The target is a WapI family immunity protein from Leptolyngbya sp. PL-A3.

Target sequence: MASFRISGDDSEYLSVKVAGRSHAAQDYWDGNWLNADIEIDAGAFRGRYGAYLRAEELLSFRDAITRLYSFDSKEARFETMERQLSINIAGDSLGHFTAKCEAVDQAGIGNRLSFSLSFDQTEIPAMLKGLDAIVREYPVIGKPDI

Starting minibinder sequence: VLRDGDLVREASVRTEAEAEEALAIAADLGLPIVGEPVREPSGRIVIAVPDGAHTRSNLARIRVYVKAAFPDAEFDNSAYRRYRRRQ

A model of the two together, with the target as the first chain:
Amino acid sequence: MASFRISGDDSEYLSVKVAGRSHAAQDYWDGNWLNADIEIDAGAFRGRYGAYLRAEELLSFRDAITRLYSFDSKEARFETMERQLSINIAGDSLGHFTAKCEAVDQAGIGNRLSFSLSFDQTEIPAMLKGLDAIVREYPVIGKPDI
Amino acid sequence: VLRDGDLVREASVRTEAEAEEALAIAADLGLPIVGEPVREPSGRIVIAVPDGAHTRSNLARIRVYVKAAFPDAEFDNSAYRRYRRRQ
Repeated sequence: MASFRISGDDSEYLSVKVAGRSHAAQDYWDGNWLNADIEIDAGAFRGRYGAYLRAEELLSFRDAITRLYSFDSKEARFETMERQLSINIAGDSLGHFTAKCEAVDQAGIGNRLSFSLSFDQTEIPAMLKGLDAIVREYPVIGKPDI
Repeated sequence: VLRDGDLVREASVRTEAEAEEALAIAADLGLPIVGEPVREPSGRIVIAVPDGAHTRSNLARIRVYVKAAFPDAEFDNSAYRRYRRRQ
């Protein structure tokens, strides 16, 4: 199962595991929805919930983290279309990073949890390896017809 | 037919021009609208649609098209509400 993980200090983490495509259709609009299992362990708070992600959003996040790792940008942002998961990773240009995260267990009507993970640059290669695996297994299907 | 307590999906934008574009796209997709657009105290204009099998994808498509026409649009389709029939 393709997944990525943001591991923070004190054994805290955010894990995103992609279970599969939500639809059998092979078009851009239905075919790029993914079912994901989100797992959080942040201090006194831990939980798991299902979320809908877009394949193109994961591709963009992989590219943003690549730029963050090479110091071509100061932050990398991920936000699911229905805002069930939001991640903003900011770096201090000295190899220290903070991920500010927000999780919503049911789109629109669920409970909201805000938390932070702190880590250093040695954690980024594993994140990129996980995101690369997701993008390879779930490539973006088609193009938006604009 | 919607009943009291059914879930509806909400999409919102900031401007009348953005809302008109979203409505035009919804019409092209055959996506029914619940009532008329509502301006909230925040200034956002809210368009409500019934929740159904392809609604998530239709809203994603509207989002992409609205942002293509209005690159600075703040399209928000993360909201649900309970339907209440008006008297």

All structures and binding outcomes here are computed predictions, and none comes from a laboratory measurement.

The first variant carries A53E and is about as good a predicted binder as the starting design. Binder residue 53 sits in a loop and only grazes the target's His23, whether as Ala or Glu, so the added charge seems to find no partner. The binder's Tyr80 gains contacts with target Glu82 and Gly108, to no evident benefit. The starting design remains the current lead.

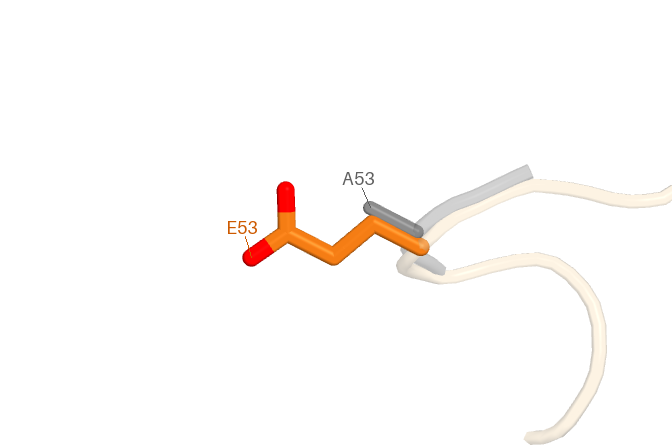
A53E, with no target residue close enough to draw; close-ups show the old side chain in gray, the new one in orange and target residues in blue. These views use one predicted model apiece and draw its polar contacts as dashes; the text follows the consensus of the predictions, so the two can differ.

R56E gives a poorer predicted binder. In the binder's second helix, Arg56 lies against target Trp33 and Tyr52 and forms a salt bridge with Glu82. The variant cannot be placed reliably on the target. Reversing the charge probably turns the attraction to Glu82 into repulsion, and the shorter side chain would cover less of the aromatic rings.

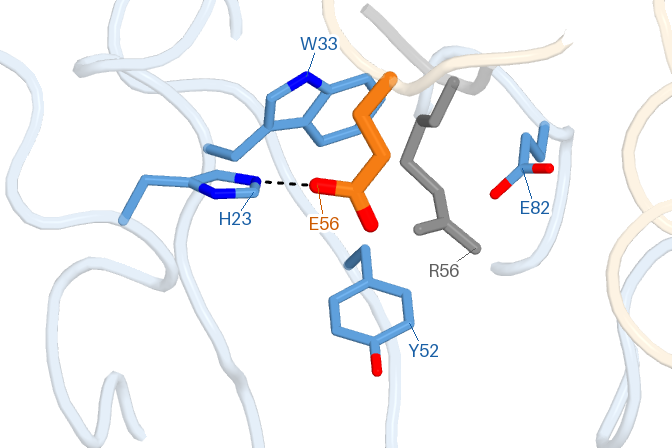
R56E with target His23, Trp33, Tyr52 and Glu82.

With V64A, the design is a poorer predicted binder. Val64, further along the same helix, makes nonpolar contact with target Trp29 and Ile146. The Ala variant has no dependable bound structure, but a lone methyl group is probably too small to bridge these hydrophobic side chains.

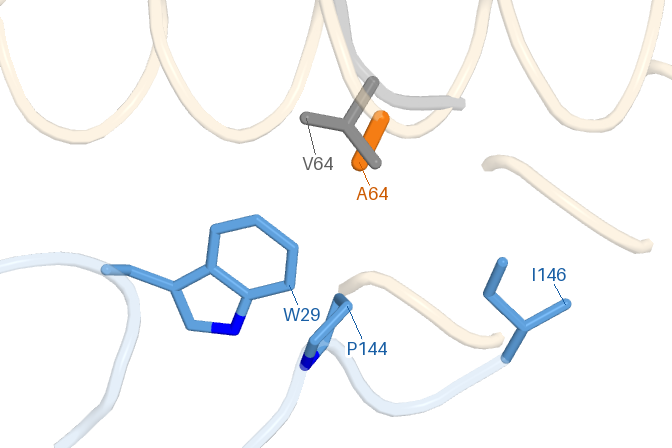
V64A with target Trp29, Pro144 and Ile146.

S57F and N77R together make a far poorer predicted binder. Ser57, in the second helix, touches target Trp29 and hydrogen-bonds to its backbone, as well as to Asp30 and Trp33. Asn77, in the binder's fourth strand, only brushes target Met81 and Glu82. The variant's placement is uncertain. Losing the hydroxyl and crowding a polar site with a ring is a plausible cause, although the two changes cannot be separated.

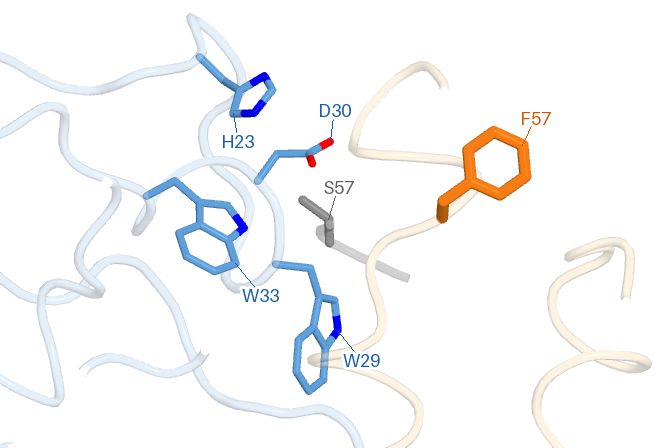
S57F, with the variant laid onto the earlier design's pose, beside target His23, Trp29, Asp30 and Trp33.

The H54F variant is a poorer predicted binder. His54 lies in the loop before the binder's second helix and makes only slight contact with target Asp30, which does little to explain why the variant has no reliable binding arrangement. Possibly a polar ring suits the neighboring carboxylate better than a purely hydrophobic one.

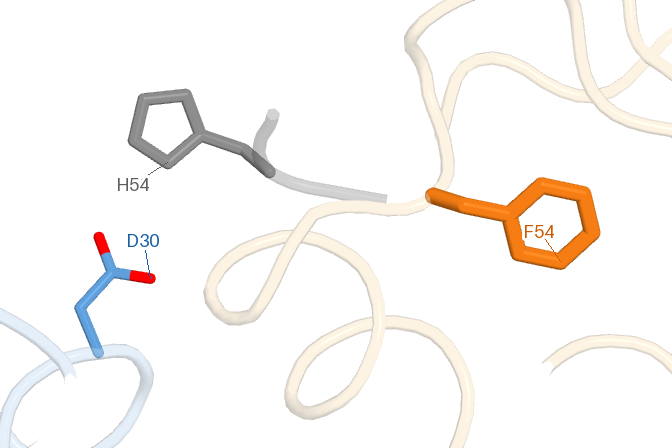
H54F, with the variant laid onto the earlier design's pose, beside target Asp30.

A60E yields a far poorer predicted binder. Ala60, in the second helix, rests against target Met81, and with Glu there the binder has no well-defined position on the target. A carboxylate would probably be partly buried among Met81 and nearby aromatic residues, close to the like charge of the target's Glu56.

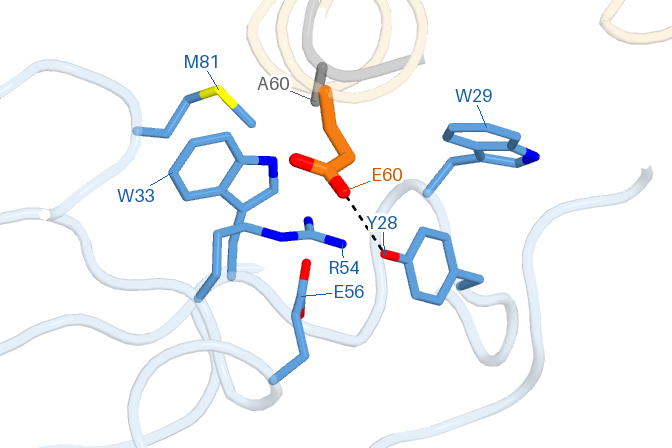
A60E with target Tyr28, Trp29, Trp33, Arg54, Glu56 and Met81.

A60F produces a better predicted binder. Where Ala reached only target Met81, Phe also meets Tyr28, Trp29, Trp33 and Arg54. The ring appears to fill a largely aromatic pocket that Ala left open, burying nonpolar surface on both proteins. Elsewhere, binder Asn77 settles against target Met81, and binder Ser57 loses its nonpolar contact with Trp29. This variant becomes the current lead.

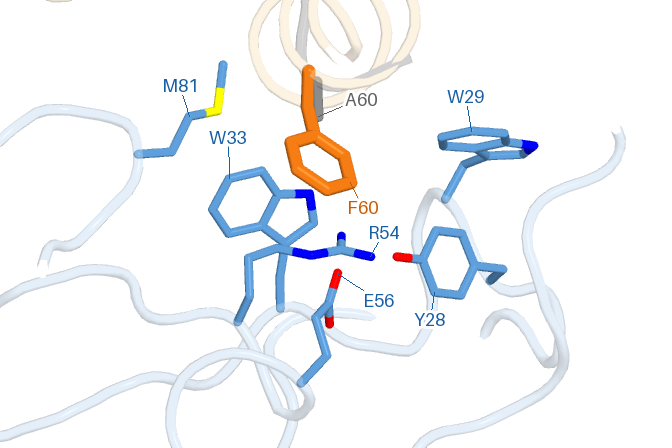
A60F with target Tyr28, Trp29, Trp33, Arg54, Glu56 and Met81.

Combining R61F with D76E leaves an equivalent predicted binder. In the current lead, Arg61 of the second helix lies against target Trp29 and forms a salt bridge with Asp145; Phe keeps only the Trp29 contact. In the fourth strand, Glu76 preserves the salt bridge that Asp76 made with target Arg83. The bridge to Asp145 may be dispensable, or its loss may be offset by new contacts, such as those of binder Ala79 with target Glu82 and Ala107. Neither change is kept.

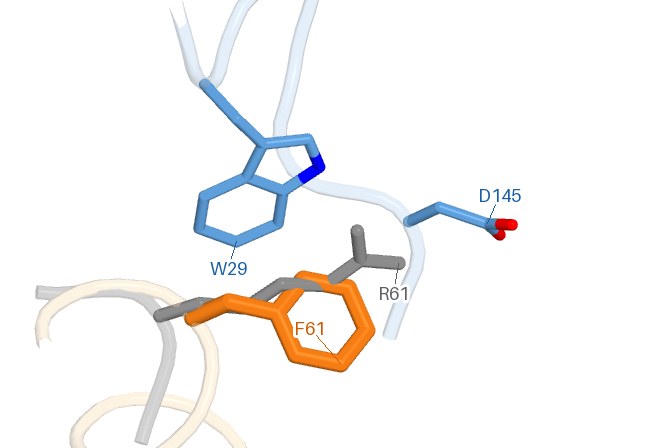
R61F with target Trp29 and Asp145.

The design with R63Q is a better predicted binder. Both Arg and Gln at this second-helix position only skim target Met81, and the backbone hydrogen bond between binder Ser78 and target Gly108 disappears, so the contacts do not explain the gain. The current lead now carries A60F and R63Q.

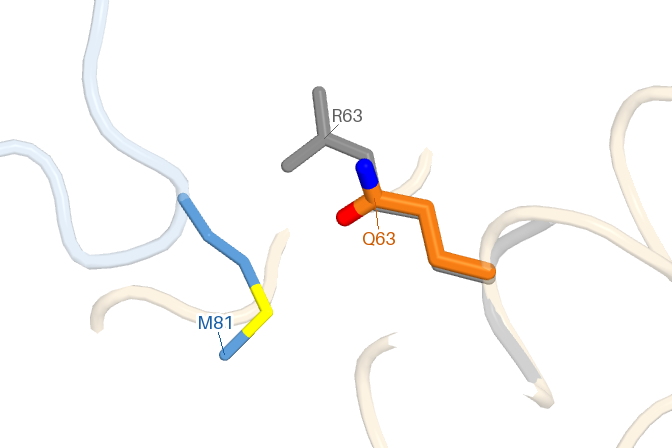
R63Q with target Met81.

G5D makes neither a better nor a poorer predicted binder. This position in the binder's first strand has no consistent contact with the target as Gly or as Asp, so the charge is probably left in solvent. The current lead stays as it is.

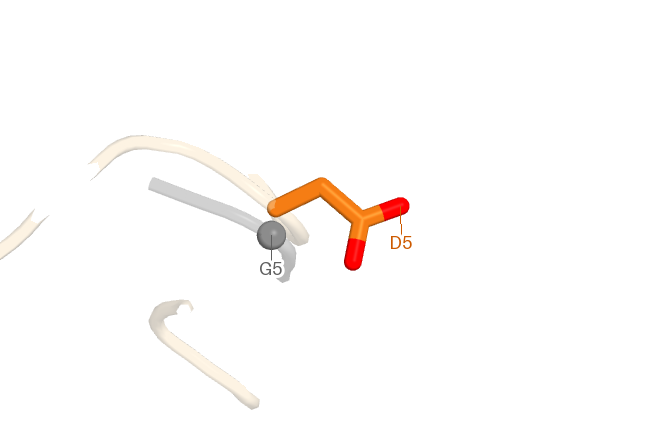
G5D, with no target residue near enough to be shown.

Y65H results in a poorer predicted binder. Tyr65, in the second helix, lies against target Trp29 and Ile146 and hydrogen-bonds to the backbone of Asp145. His retains only the Ile146 contact, and the return of the bond between binder Ser78 and target Gly108 does not make up for it. The smaller ring seems to lack the reach that Tyr and its hydroxyl provide.

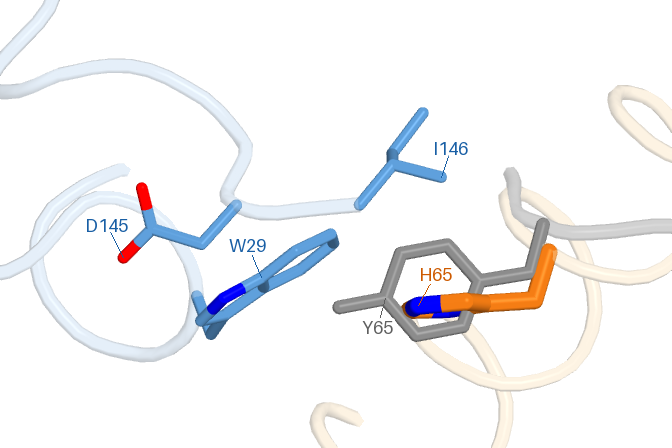
Y65H with target Trp29, Asp145 and Ile146.

Pairing L59V with Y80E gives a poorer predicted binder. In the second helix, Val59 touches target Met81, whereas Leu59 had no lasting contact. In the fourth strand, Tyr80 hydrogen-bonded to target Glu82 and lay against Ala107 and Gly108, but Glu80 leaves the interface. Losing a ring that covered this target loop is the likelier cause, perhaps with repulsion from Glu82. However, several other contacts shift too, and neither change is tested alone.

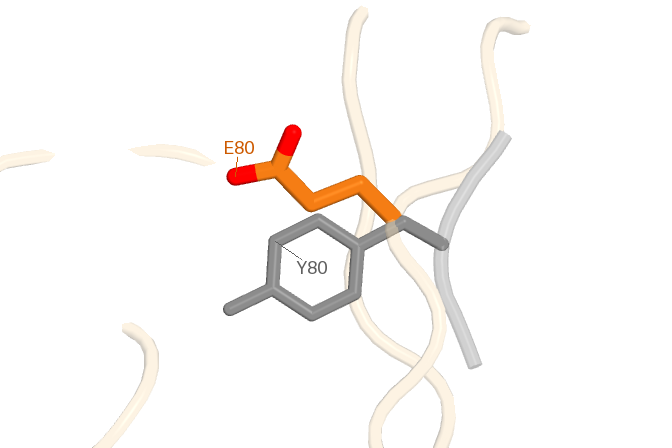
Y80E, with the old binder laid onto the new pose and no target residue close enough to draw.

V64I makes the design a poorer predicted binder. Binder Val64 touches both target Trp29 and Ile146, while Ile64 touches only Trp29. The two side chains are chemically alike, so the loss may reflect how the extra carbon sits in this particular complex.

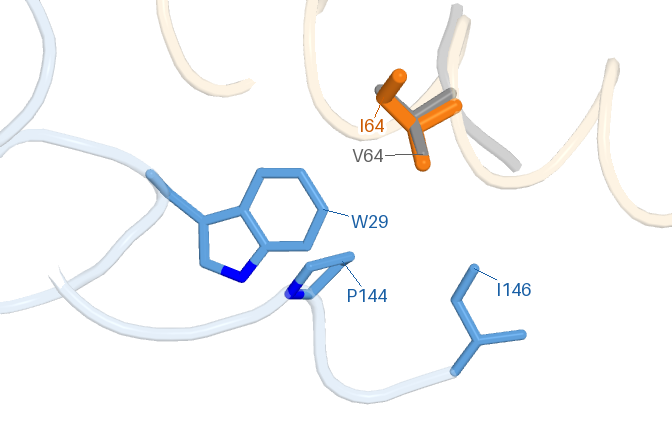
V64I with target Trp29, Pro144 and Ile146.

A variant with A27R and F60A is a far poorer predicted binder. Position 27, in the binder's first helix, stays clear of the target with either residue. Returning position 60 to Ala gives up target Tyr28, Trp29, Trp33 and Arg54, leaving only Met81, and binder Asn77 loses its own Met81 contact. The emptied pocket is the probable cause, in line with the earlier gain from A60F alone, though Arg27 may contribute.

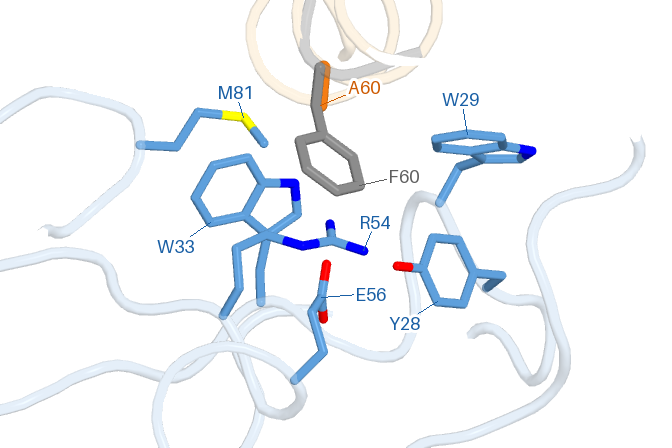
F60A with target Tyr28, Trp29, Trp33, Arg54, Glu56 and Met81.

F60I with V64T also gives a poorer predicted binder. Binder Ile60 still reaches target Trp33, Arg54 and Met81, but misses Tyr28 and Trp29, which the flat Phe ring touched. Thr64 keeps Val's contacts with target Trp29 and Ile146 while bringing a hydroxyl to a hydrophobic spot. Incomplete filling of the pocket, the added polarity or both could be responsible.

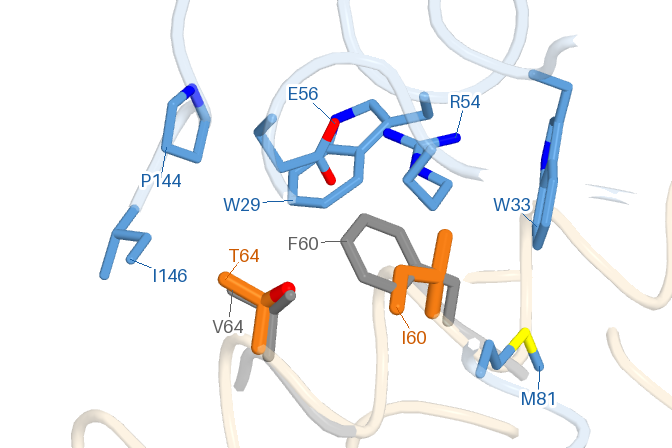
F60I and V64T with target Trp29, Trp33, Arg54, Glu56, Met81, Pro144 and Ile146.

With A79M, the variant is a predicted binder on a par with the current lead. Ala79, in the fourth strand, has no regular target contact, and Met only brushes target Gly108. The longer side chain apparently finds little to bury itself against, and it is not kept.

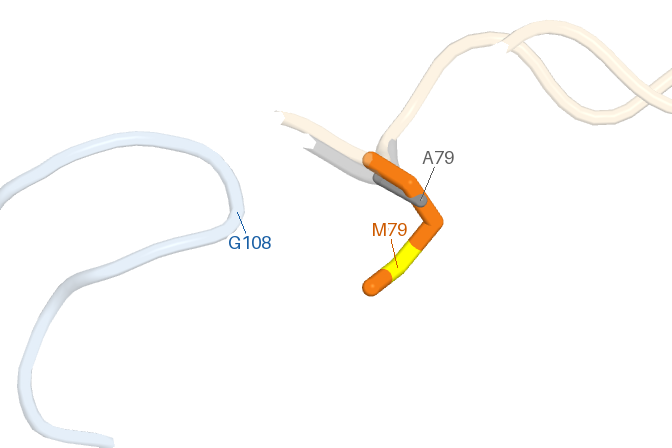
A79M with target Gly108.

S78I and A79G together make a better predicted binder. Ser78 lay against target Glu82 and Arg83; Ile78 instead forms a backbone-to-backbone hydrogen bond with Gly108, and Gly79 lightly touches Glu82, Ala107 and Gly108. Binder Tyr80 gains a backbone bond with target Ala107 and contact with Ile109, while binder His54 gains a hydrogen bond to Asp30. Some contacts go, including that of binder Phe60 with target Trp33.

Ile favors an extended backbone and Gly allows a close approach, so the pair may help the fourth strand align with the target loop. Neither can be credited alone, and both join the current lead.

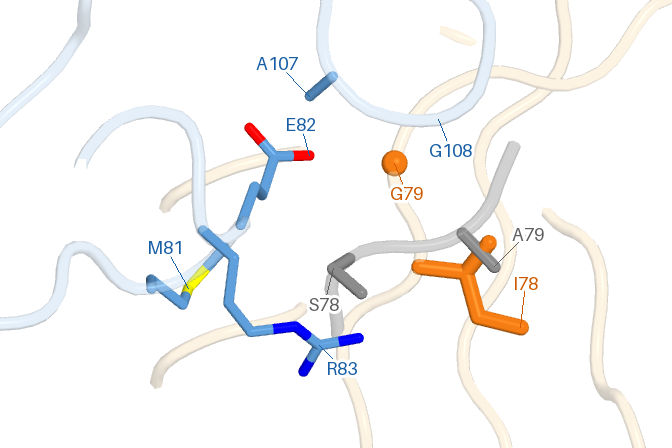
S78I and A79G with target Met81, Glu82, Arg83, Ala107 and Gly108.

V64I, now made on this new lead, gives a comparable predicted binder. This time Ile64 keeps both target Trp29 and Ile146, as Val does, although the bond between binder Ile78 and target Gly108 is lost. Retaining Ile146 may be why the change is tolerated here and was not earlier. Val64 stays.

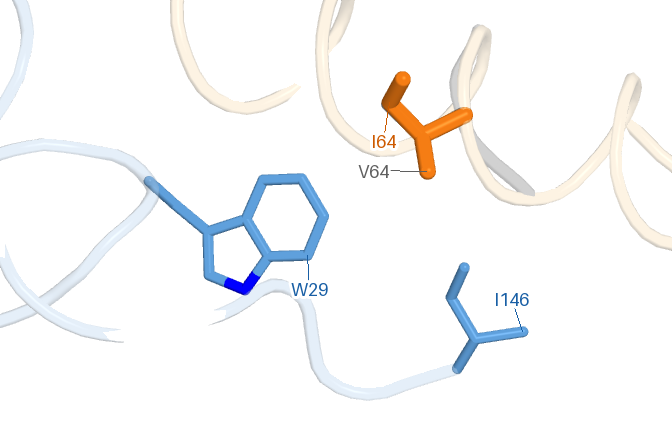
V64I with target Trp29 and Ile146.

S57W gives a far poorer predicted binder. Trp57 lies against target Trp29, Asp30 and Trp33 and still hydrogen-bonds to Asp30, but it loses Ser's bonds to Trp33 and the Trp29 backbone. The bonds from binder His54 to target Asp30 and from binder Ile78 to target Gly108 also go. As the variant containing S57F suggested, a bulky ring seems unable to replace a small hydroxyl here, however much surface it touches.

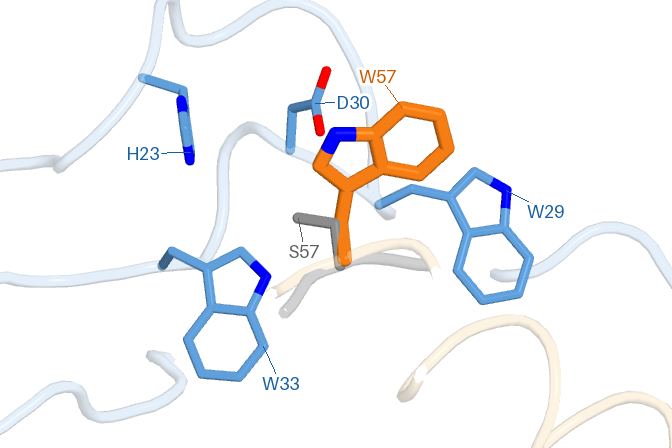
S57W with target His23, Trp29, Asp30 and Trp33.

The best design overall carries A60F, R63Q, S78I and A79G. It is a far better predicted binder than the starting design, and its interface is modelled with confidence.

Final sequence: VLRDGDLVREASVRTEAEAEEALAIAADLGLPIVGEPVREPSGRIVIAVPDGAHTRSNLFRIQVYVKAAFPDAEFDNIGYRRYRRRQ

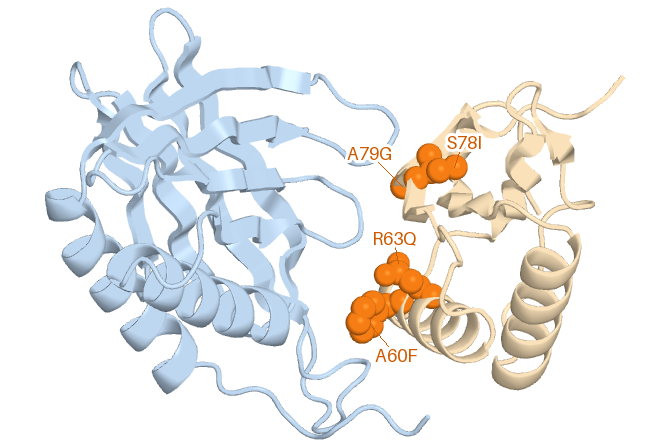
The whole final complex, with the target in pale blue, the binder in pale orange and side chains that differ from the start as orange spheres.

The predictions favor a binder whose second helix covers the target's aromatic patch around Trp29. Binder position 60 does best with Phe, which reaches target Tyr28, Trp29, Arg54 and Met81. Position 64 suits a branched hydrophobic residue touching both target Trp29 and Ile146, with Val the safer choice. Position 65 favors Tyr, which touches the same pair and hydrogen-bonds to Asp145.

On the polar side, the predictions favor a small hydrogen-bonding Ser at binder position 57, a polar His at 54 beside target Asp30, and Arg at 56, which pairs with target Glu82, as binder Arg9 also does. Either Asp or Glu at 76 can pair with target Arg83. In the fourth strand, Ile78, Gly79 and Tyr80 are favored as a group, forming backbone bonds to target Ala107 and Gly108. Gln is preferred to Arg at binder position 63 for no clear reason, while positions 5 and 53 seem tolerant.

The binder changes to avoid, by these predictions, are acidic residues at 56, 60 and probably 80, large rings at 57, Phe at 54, and smaller side chains at 60, 64 or 65.